# Nanobody substitutions against an OmpR/PhoB-type domain

The target is an OmpR/PhoB-type domain-containing protein from Gammaproteobacteria.

Target sequence: MEFDQKSLVVKRDEQELILSPIGYKLLKILMERSPGVVSRQDVEREIWGDMLPDSDTLRSHMYNLRKVIDKPFDKSYLQTLPGIGYRLCDPDAAH

Starting nanobody (numbered sequentially, not by an antibody scheme): QVQLVESGGGLVQAGGSLRLSCGASGTNIHNKIMGWYRQASGKQRELVASILTSGTTNYADSVKGRFTISRDNAKNTVYLQMNSLKPEDTAVYYCKADRRFGGISFNYWGQGTQVTVSS

This is the structural model for those sequences.
Amino acid sequence: MEFDQKSLVVKRDEQELILSPIGYKLLKILMERSPGVVSRQDVEREIWGDMLPDSDTLRSHMYNLRKVIDKPFDKSYLQTLPGIGYRLCDPDAAH
Amino acid sequence: QVQLVESGGGLVQAGGSLRLSCGASGTNIHNKIMGWYRQASGKQRELVASILTSGTTNYADSVKGRFTISRDNAKNTVYLQMNSLKPEDTAVYYCKADRRFGGISFNYWGQGTQVTVSS
């Protein structure tokens, strides 16, 4: 999966993926820190600053992101670590 | 915030040499695949040279033996030494930084620097 910051084009397996405006922000945060874990609080602060949303807002955006980037494919890159945060990682890549 | 800034472009006569530099800020290049691309007027952007984190290099056939990519991680800078320049090398030259882990790739581009080779 490739995300080009000049064109804002996201591709996976030669398919162009269309994300929501928040979806692009989430993907950028996760890819910049991949394969590291990003806490829920850090993601929320980077997107919404000091005006944090309710707890379901980020979860809903992550669900929609997963539906586009992972659900149509055989391998999942987006990982939820309950109580900790999120990670974008290729499960077959060595760290 | 990651920024890539190219410099060293200009006008040069055929057979001459130029050295391009790409300075990075907001990140370290040591964990990135660095590359130089070029786009001539009316043409698609093409890969010129790339250098892996390991130091392994790759070149387009049209520039092999004439161009050399190198990196200086301490200066956070990548270079393109261009020798024996030809009019067909005239293009805007772009620096690219690619952070890759397995099948996941995230990349940044510089603004470009013009290279013009006169006959």

All structures and binding effects here are computed, and none has been measured.

## Round 1: Lys32→Leu/Asn107→Gln

The predicted grip of the Lys32→Leu/Asn107→Gln variant on the target tightens. Binder position 32, in CDR1, makes no lasting contact as either residue. In CDR3, Gln107 keeps the backbone hydrogen bonds to target Phe3 and Gln5, but gives up Asn107's hydrogen bond to Glu2 and its packing against Asp4. These contacts don't explain the gain, and neither substitution can be credited alone. Both carry forward in the current lead.

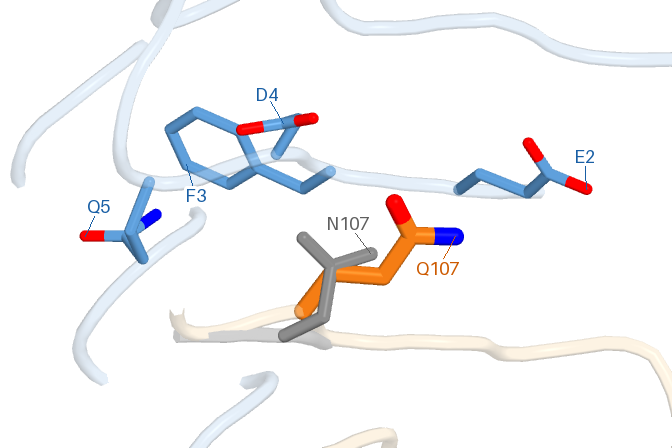
Asn107→Gln beside target Glu2, Phe3, Asp4 and Gln5, with the old side chain gray, the new one orange and target residues blue. Only one of the repeated predictions is pictured each time, with dashes for its possible hydrogen bonds; the text follows the consensus of the predictions, so the two can differ.

## Round 2: Ser105→Tyr/Phe106→Ser

Following Ser105→Tyr/Phe106→Ser, predicted binding is sharply reduced. The variant has no reliable placement on the target, so only the old contacts can guide us. In the lead's CDR3, Ser105 pairs its backbone with target Met1 and Phe3, while Phe106 lies against Phe3, Gln5, Lys28, Met31 and Glu32. Shrinking that ring to a serine plausibly strips away important nonpolar packing, though the bulky tyrosine may contribute. The lead stays.

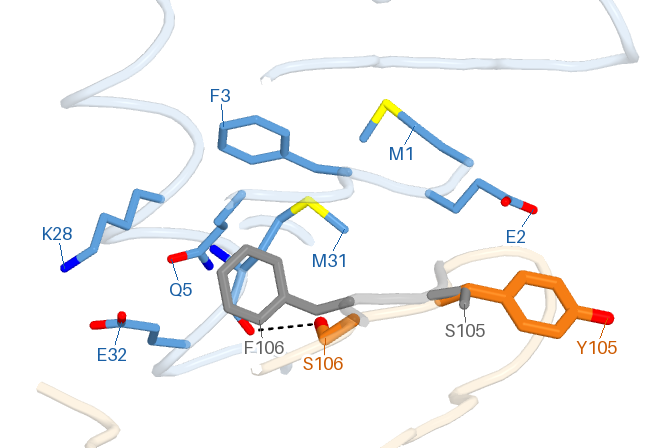
Ser105→Tyr/Phe106→Ser with target Met1, Glu2, Phe3, Gln5, Lys28, Met31 and Glu32.

## Round 3: Gly103→Ser/Ile104→Leu

Binding with Gly103→Ser/Ile104→Leu is predicted to improve. Ser103, in CDR3, keeps glycine's backbone hydrogen bonds to target Met1 and Asp90 and adds one from its hydroxyl to Asp90. Leu104 still sits against target Tyr77, Leu88 and Cys89, but touches Met1 in place of Met31 and Asp90. Binder Phe101 also reaches target Ala94.

A hydroxyl suits a carboxylate, and leucine branches farther from the backbone than isoleucine, which may fit this spot better. Either could be responsible, and both join the current lead.

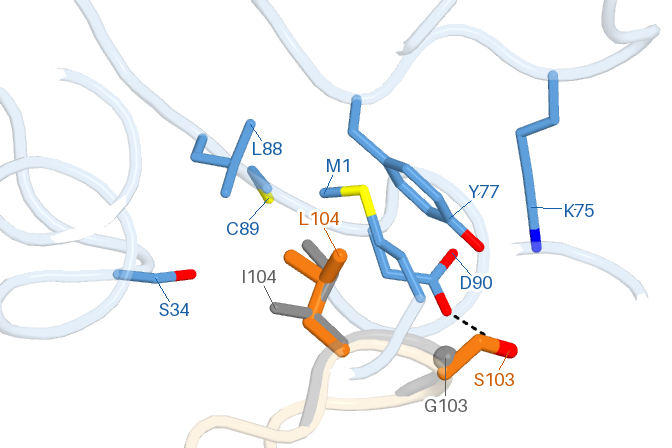
Gly103→Ser/Ile104→Leu with target Met1, Tyr77, Leu88, Cys89 and Asp90.

## Round 4: Ser103→Met/Phe106→Lys

The Ser103→Met/Phe106→Lys variant's predicted affinity sinks far below the current lead's. No dependable binding pose emerges. Methionine cannot replace serine's side-chain hydrogen bond to target Asp90, and lysine brings a charge to where Phe106 covers target Phe3 and Met31. Burying a charge is costly, so I suspect the lysine, but the pair doesn't separate the effects. Neither is kept.

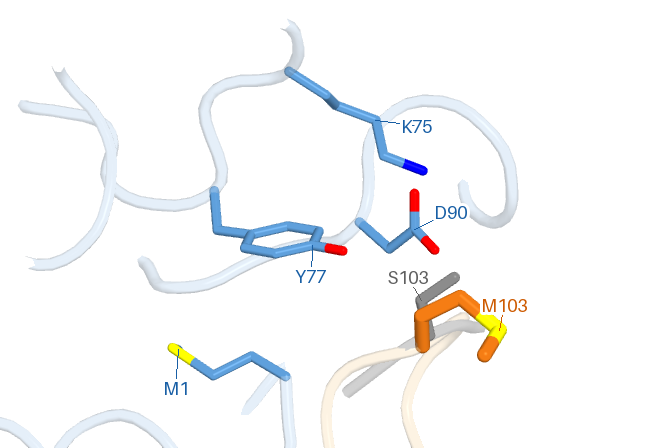
Ser103→Met, with the variant laid onto the earlier design's pose, near target Met1, Lys75, Tyr77 and Asp90.

## Round 5: Phe101→Tyr/Leu104→Ile

Carrying Phe101→Tyr/Leu104→Ile, the binder is expected to attach less firmly. In CDR3, Tyr101 retains phenylalanine's packing on target Pro35, Cys89 and Ala93 but loses Ala94, and its hydroxyl finds no hydrogen-bond partner on the target. Ile104 returns to target Met31 and Asp90 and leaves Met1. Binder Tyr108 also comes away from target Gln5.

This fits a preference for leucine at 104, although an unpaired hydroxyl on a nonpolar surface could equally be the cost. The lead is unchanged.

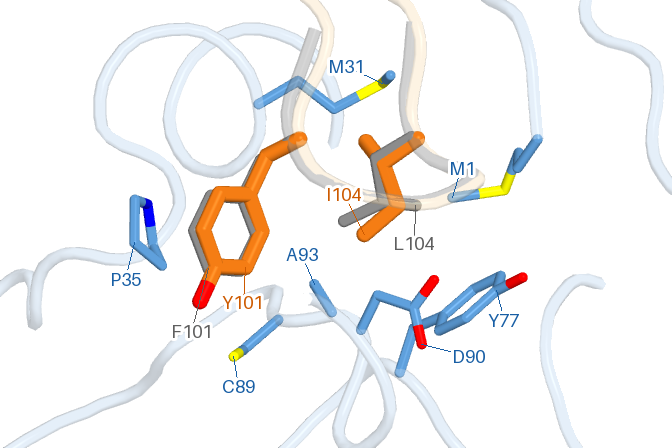
Phe101→Tyr/Leu104→Ile among target Met1, Met31, Pro35, Tyr77, Cys89, Asp90 and Ala93.

## Round 6: Phe106→Ile

The binder with Phe106→Ile should, by prediction, bind far more avidly than the current lead. Ile106 keeps the packing against target Phe3, Gln5, Lys28 and Met31 but no longer touches Glu32. Binder Tyr108, already hydrogen-bonded to that glutamate, now packs against it too.

Here a single substitution earns the credit. My reading is that the site wants a hydrophobic group more compact than a phenyl ring, leaving room for Tyr108 to settle. Isoleucine's β-branching also favors the extended backbone with which this stretch pairs with the target. Ile106 enters the lead.

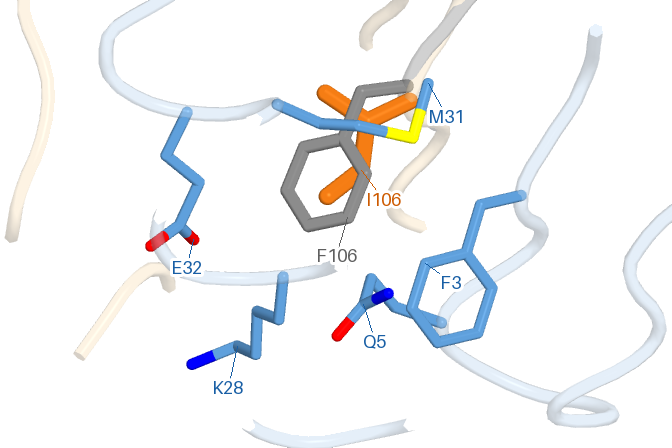
Phe106→Ile with target Phe3, Gln5, Lys28, Met31 and Glu32.

## Round 7: Arg100→Gln/Tyr108→His

The modelled grip of the Arg100→Gln/Tyr108→His variant loosens. Both positions are in CDR3. Arg100 only grazes target Glu2, and Gln100 has no steady partner. His108 reproduces tyrosine's packing on target Gln5 and Glu32 and its hydrogen bond to Glu32, while binder Phe101 picks up target Cys89.

The contacts offer little explanation. Losing a positive charge near Glu2 or shrinking the ring at 108 might matter. Both substitutions are dropped.

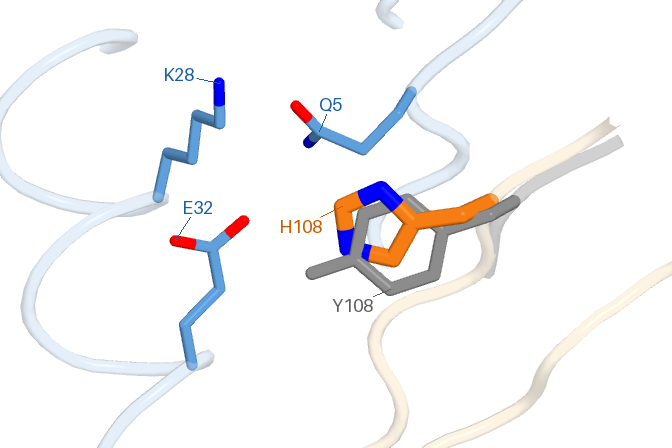
Tyr108→His next to target Gln5, Lys28 and Glu32.

## Round 8: Ser103→Met/Ser105→Leu

Following Ser103→Met/Ser105→Leu, computed binding is reduced. The backbone hydrogen bonds survive at both positions, and Leu105 rests on target Glu2 as serine does. Met103, however, merely packs against target Asp90, where serine's hydroxyl bonds to it. Binder Phe101 gains target Cys89 and Asp90, while Ile106 loses target Phe3.

Greasy side chains beside acidic residues seem a poor trade, and the lead stays. Since this variant still docks with Met103, Lys106 looks the likelier cause of the failure to dock in round 4.

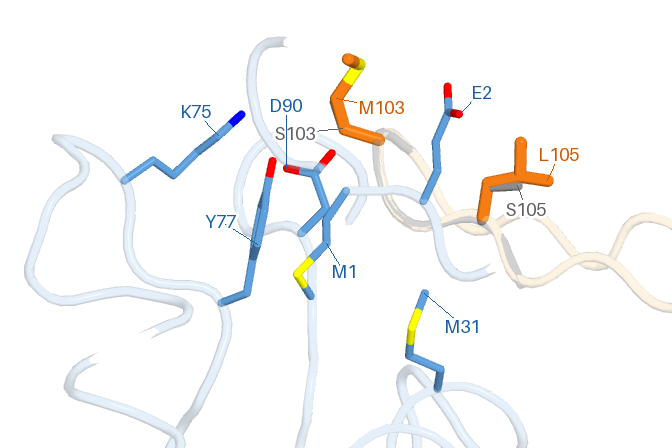
Ser103→Met/Ser105→Leu with target Met1, Glu2, Tyr77 and Asp90.

## Round 9: Ser103→Thr

Predicted binding with Ser103→Thr holds about steady. Threonine keeps serine's hydrogen bonds to target Met1 and Asp90 and adds one to Tyr77. The position apparently has room for an extra methyl group on a small hydroxyl-bearing side chain. The added bond brings no clear benefit, so Ser103 remains.

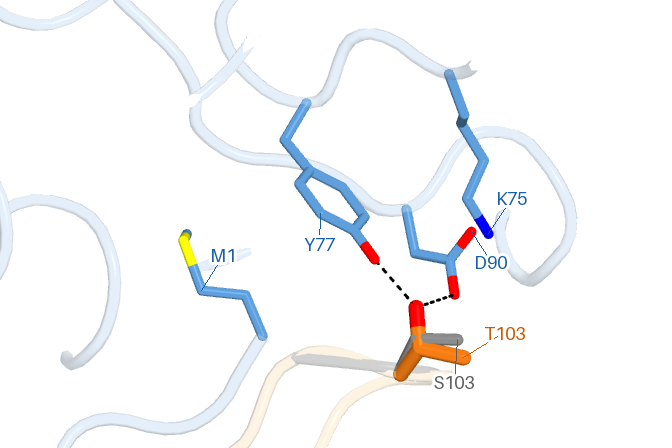
Ser103→Thr near target Met1, Lys75, Tyr77 and Asp90.

## Round 10: Arg99→Ile/Ile106→Asp

The Arg99→Ile/Ile106→Asp variant's computed affinity falls well below the current lead's. The variant finds no convincing position on the target. In the lead's CDR3, Arg99 hydrogen-bonds to the backbone of target Met31, Glu32 and Ser34, where a helix ends, and packs on Glu32. An isoleucine side chain cannot make those bonds. Aspartate, meanwhile, puts a negative charge into the nonpolar site of Ile106, close to target Glu32. Either change could be enough, and neither is kept.

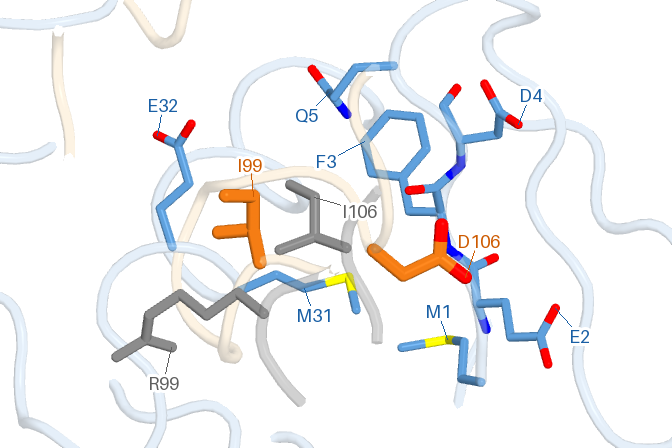
Arg99→Ile/Ile106→Asp, with the variant laid onto the earlier design's pose, near target Phe3, Gln5, Met31 and Glu32.

## Round 11: Ile106→Gln

Carrying Ile106→Gln, the binder is predicted to attach much less firmly. Gln106 touches target Gln5, Met31 and Glu32 and hydrogen-bonds to the Glu32 backbone, but loses Phe3 and Lys28. Binder Tyr108 stops packing on Glu32, as when phenylalanine occupied 106.

This isolates the cost of a polar, uncharged residue here. A new hydrogen bond apparently cannot repay the lost hydrophobic packing, which agrees with the serine, lysine and aspartate variants. Ile106 stays.

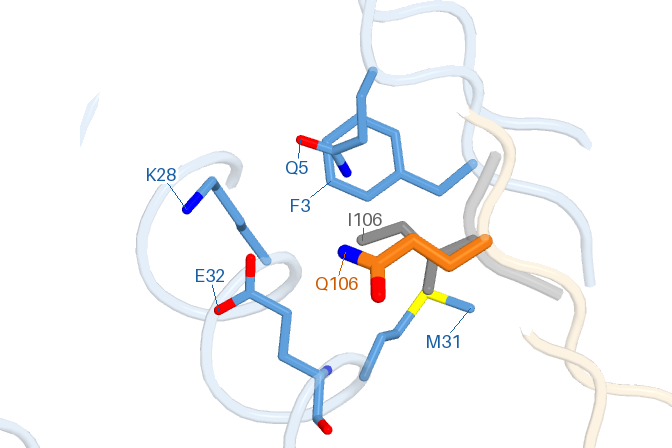
Ile106→Gln with target Phe3, Gln5, Lys28, Met31 and Glu32.

## Round 12: Ser103→Phe/Ser105→Lys

The binder with Ser103→Phe/Ser105→Lys is expected to bind far less avidly than the current lead. Phe103 spreads over target Tyr77, Leu88, Cys89 and Asp90 but loses all hydrogen bonding to Asp90. Lys105 keeps serine's contacts and forms no salt bridge with target Glu2.

Elsewhere, binder Arg45, Leu104 and Gln107 gain contacts with target Lys6, Met31 and Glu2, respectively. But binder Arg99 loses its bonds to target Met31 and Ser34, and Phe101 leaves target Pro35. The added bulk may be pushing the loop off its anchors. The pair is discarded.

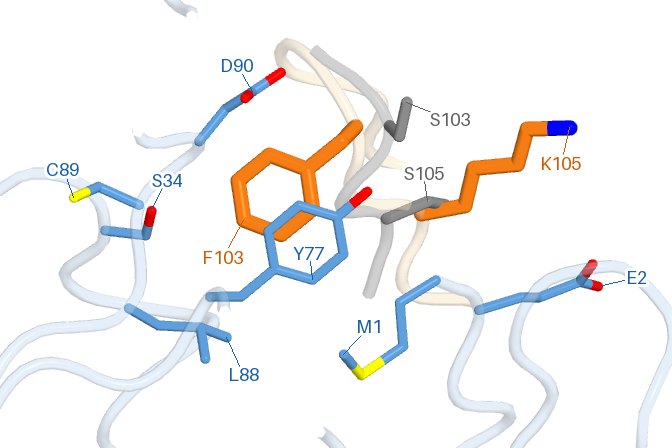
Ser103→Phe/Ser105→Lys with target Met1, Glu2, Tyr77, Leu88, Cys89 and Asp90.

## Round 13: Leu104→Pro/Ser105→Thr

The predicted grip of the Leu104→Pro/Ser105→Thr variant loosens drastically. No trustworthy complex is obtained. In this lead, Leu104 packs against target Met1, Tyr77, Leu88, Cys89 and Asp90, between binder residues whose backbones bond to the target's first strand. Proline has less reach, lacks a backbone NH and restricts the chain, so it is a likelier culprit than the conservative threonine. The lead stands.

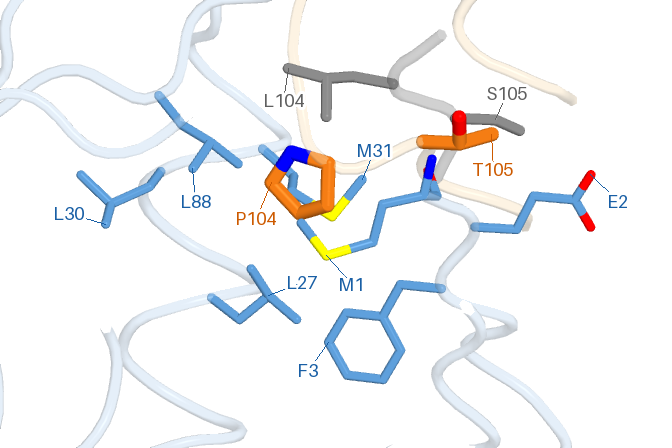
Leu104→Pro/Ser105→Thr, with the variant laid onto the earlier design's pose, near target Met1, Glu2, Phe3, Met31 and Leu88.

## Round 14: Gly102→Leu/Tyr108→Phe

Following Gly102→Leu/Tyr108→Phe, modelled binding is greatly reduced. Gly102, in CDR3, only brushes target Asp90 and Ala93, whereas Leu102 packs on Tyr77 and Asp90. Phe108 lacks the hydroxyl to bond with target Glu32, and moves from Gln5 and Glu32 to Leu8 and Tyr24. Binder Ser103 gains a hydrogen bond to target Tyr77, and Ser105 loses target Glu2.

The bond to Glu32 may hold position 108 in place, though replacing a flexible glycine could also distort the loop. Neither substitution carries forward.

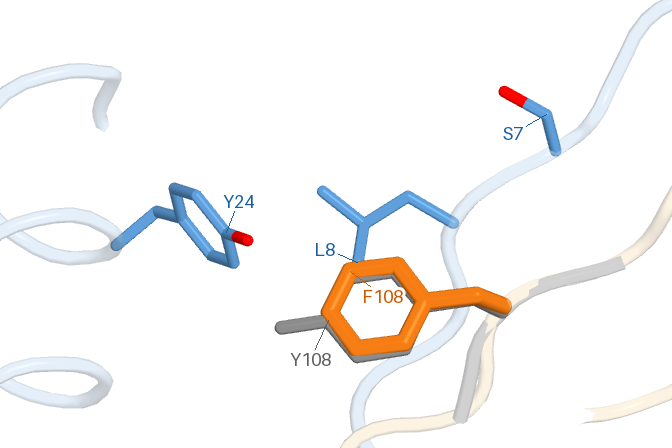
Tyr108→Phe, with the old binder laid onto the new pose, near target Ser7, Leu8 and Tyr24.

## Round 15: Phe101→Ile

Computed binding with Phe101→Ile is about unchanged. Phenylalanine packs on target Pro35, Ala93 and Ala94, while isoleucine only skims Ser34, Pro35, Asp90 and Ala93. Binder Arg99 loses its contacts with target Glu32, and Ile106 loses target Phe3. The contacts don't explain why this costs so little, but the ring at 101 appears dispensable. With nothing gained, Phe101 stays.

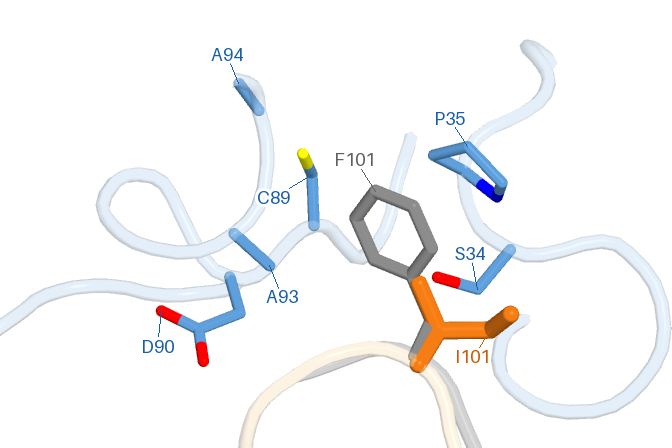
Phe101→Ile among target Ser34, Pro35, Asp90, Ala93 and Ala94.

## Round 16: Arg99→Ser/Ser105→Thr

The Arg99→Ser/Ser105→Thr variant's predicted affinity sinks below the current lead's. Ser99 makes no stable contact, presumably being too short to reach the target backbone at Met31, Glu32 and Ser34. Thr105 keeps its backbone pairing with target Met1 and Phe3 but stops touching Glu2. Binder Phe101 gains target Cys89 and Asp90.

The lost arginine bonds are the most plausible cost, and the lead is retained. Thr105 still permits docking here, which points further toward proline in round 13.

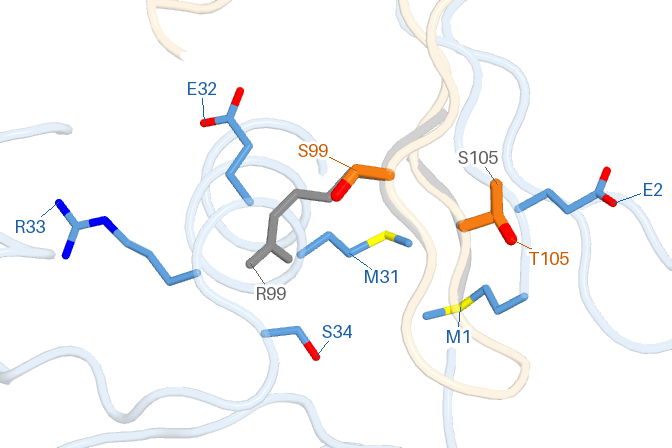
Arg99→Ser/Ser105→Thr with target Met1, Glu2, Met31, Glu32, Arg33 and Ser34.

## Round 17: Gly102→Lys/Ser103→Arg

Carrying Gly102→Lys/Ser103→Arg, the binder is expected to attach less firmly. Lys102 packs on target Asp90 and Ala93, which glycine hardly touches. Arg103 keeps the backbone bond to target Met1 and forms a salt bridge with Asp90, but loses serine's backbone bond to that aspartate and sits close to positively charged target Lys75. Repulsion and lost loop flexibility may outweigh the salt bridge. The pair is not adopted.

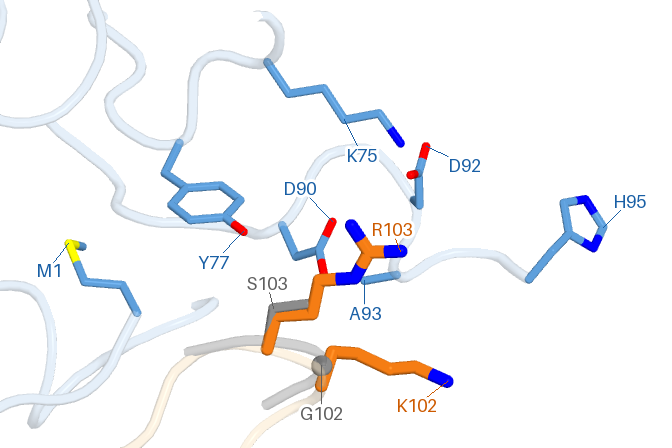
Gly102→Lys/Ser103→Arg with target Met1, Lys75, Tyr77, Asp90 and Ala93.

## Round 18: Arg99→Ile/Tyr108→Arg

The binder with Arg99→Ile/Tyr108→Arg is predicted to bind much less avidly than the current lead. It adopts a different pose. Ile99 only packs on target Met31, without arginine's hydrogen bonds. Arg108 could in principle pair with target Glu32, but leaves Gln5 and Glu32 for Leu8. Removing both of these holds around Glu32 probably lets the binder shift. Neither substitution is kept.

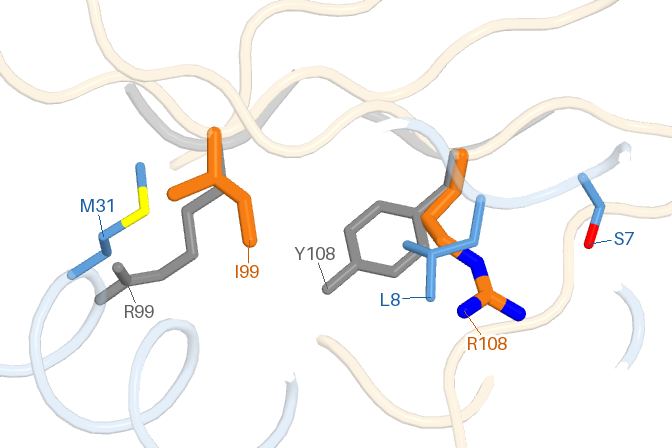
Arg99→Ile/Tyr108→Arg, with the old binder laid onto the new pose, near target Ser7, Leu8 and Met31.

## The best design

The best design comes from round 6 and carries Lys32→Leu/Gly103→Ser/Ile104→Leu/Phe106→Ile/Asn107→Gln. Its interface is modelled with confidence, and its predicted binding is far stronger than the starting nanobody's.

Final sequence: QVQLVESGGGLVQAGGSLRLSCGASGTNIHNLIMGWYRQASGKQRELVASILTSGTTNYADSVKGRFTISRDNAKNTVYLQMNSLKPEDTAVYYCKADRRFGSLSIQYWGQGTQVTVSS

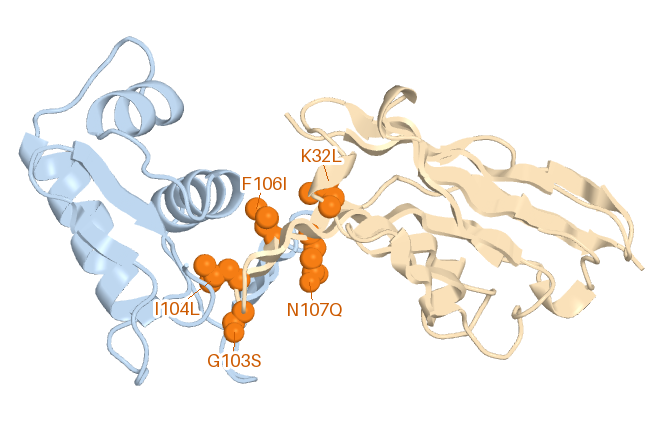
The whole final complex, with the target pale blue, the binder pale orange and side chains that differ from the start as orange spheres.

## What this target wants from a binder

The predictions favor an extended CDR3 whose backbone, at 103, 105 and 107, pairs with target Met1, Phe3 and Gln5. The clearest side-chain preference is a compact hydrophobe at binder 106, where isoleucine beats both phenylalanine and glutamine against target Phe3 and Met31. Binder 103 takes serine or threonine to bond with target Asp90, and 101 accepts phenylalanine or isoleucine.

On evidence from paired substitutions, the predictions also favor leucine at binder 104 against target Tyr77, Leu88 and Cys89, arginine at 99 for the target's helix end, tyrosine at 108 for target Glu32, and small residues at 102 and 105. Leu32 and Gln107 help only as a tested pair. Framework Trp109 contacts target Asp4 and Lys6, but its importance is untested.

Above all, the predictions argue against polar or charged residues at binder 106. With less certainty, they disfavor proline at 104, bulk at 102, 103 or 105, and giving up the hydrogen bonds of Arg99 or Tyr108, even when new contacts appear in exchange.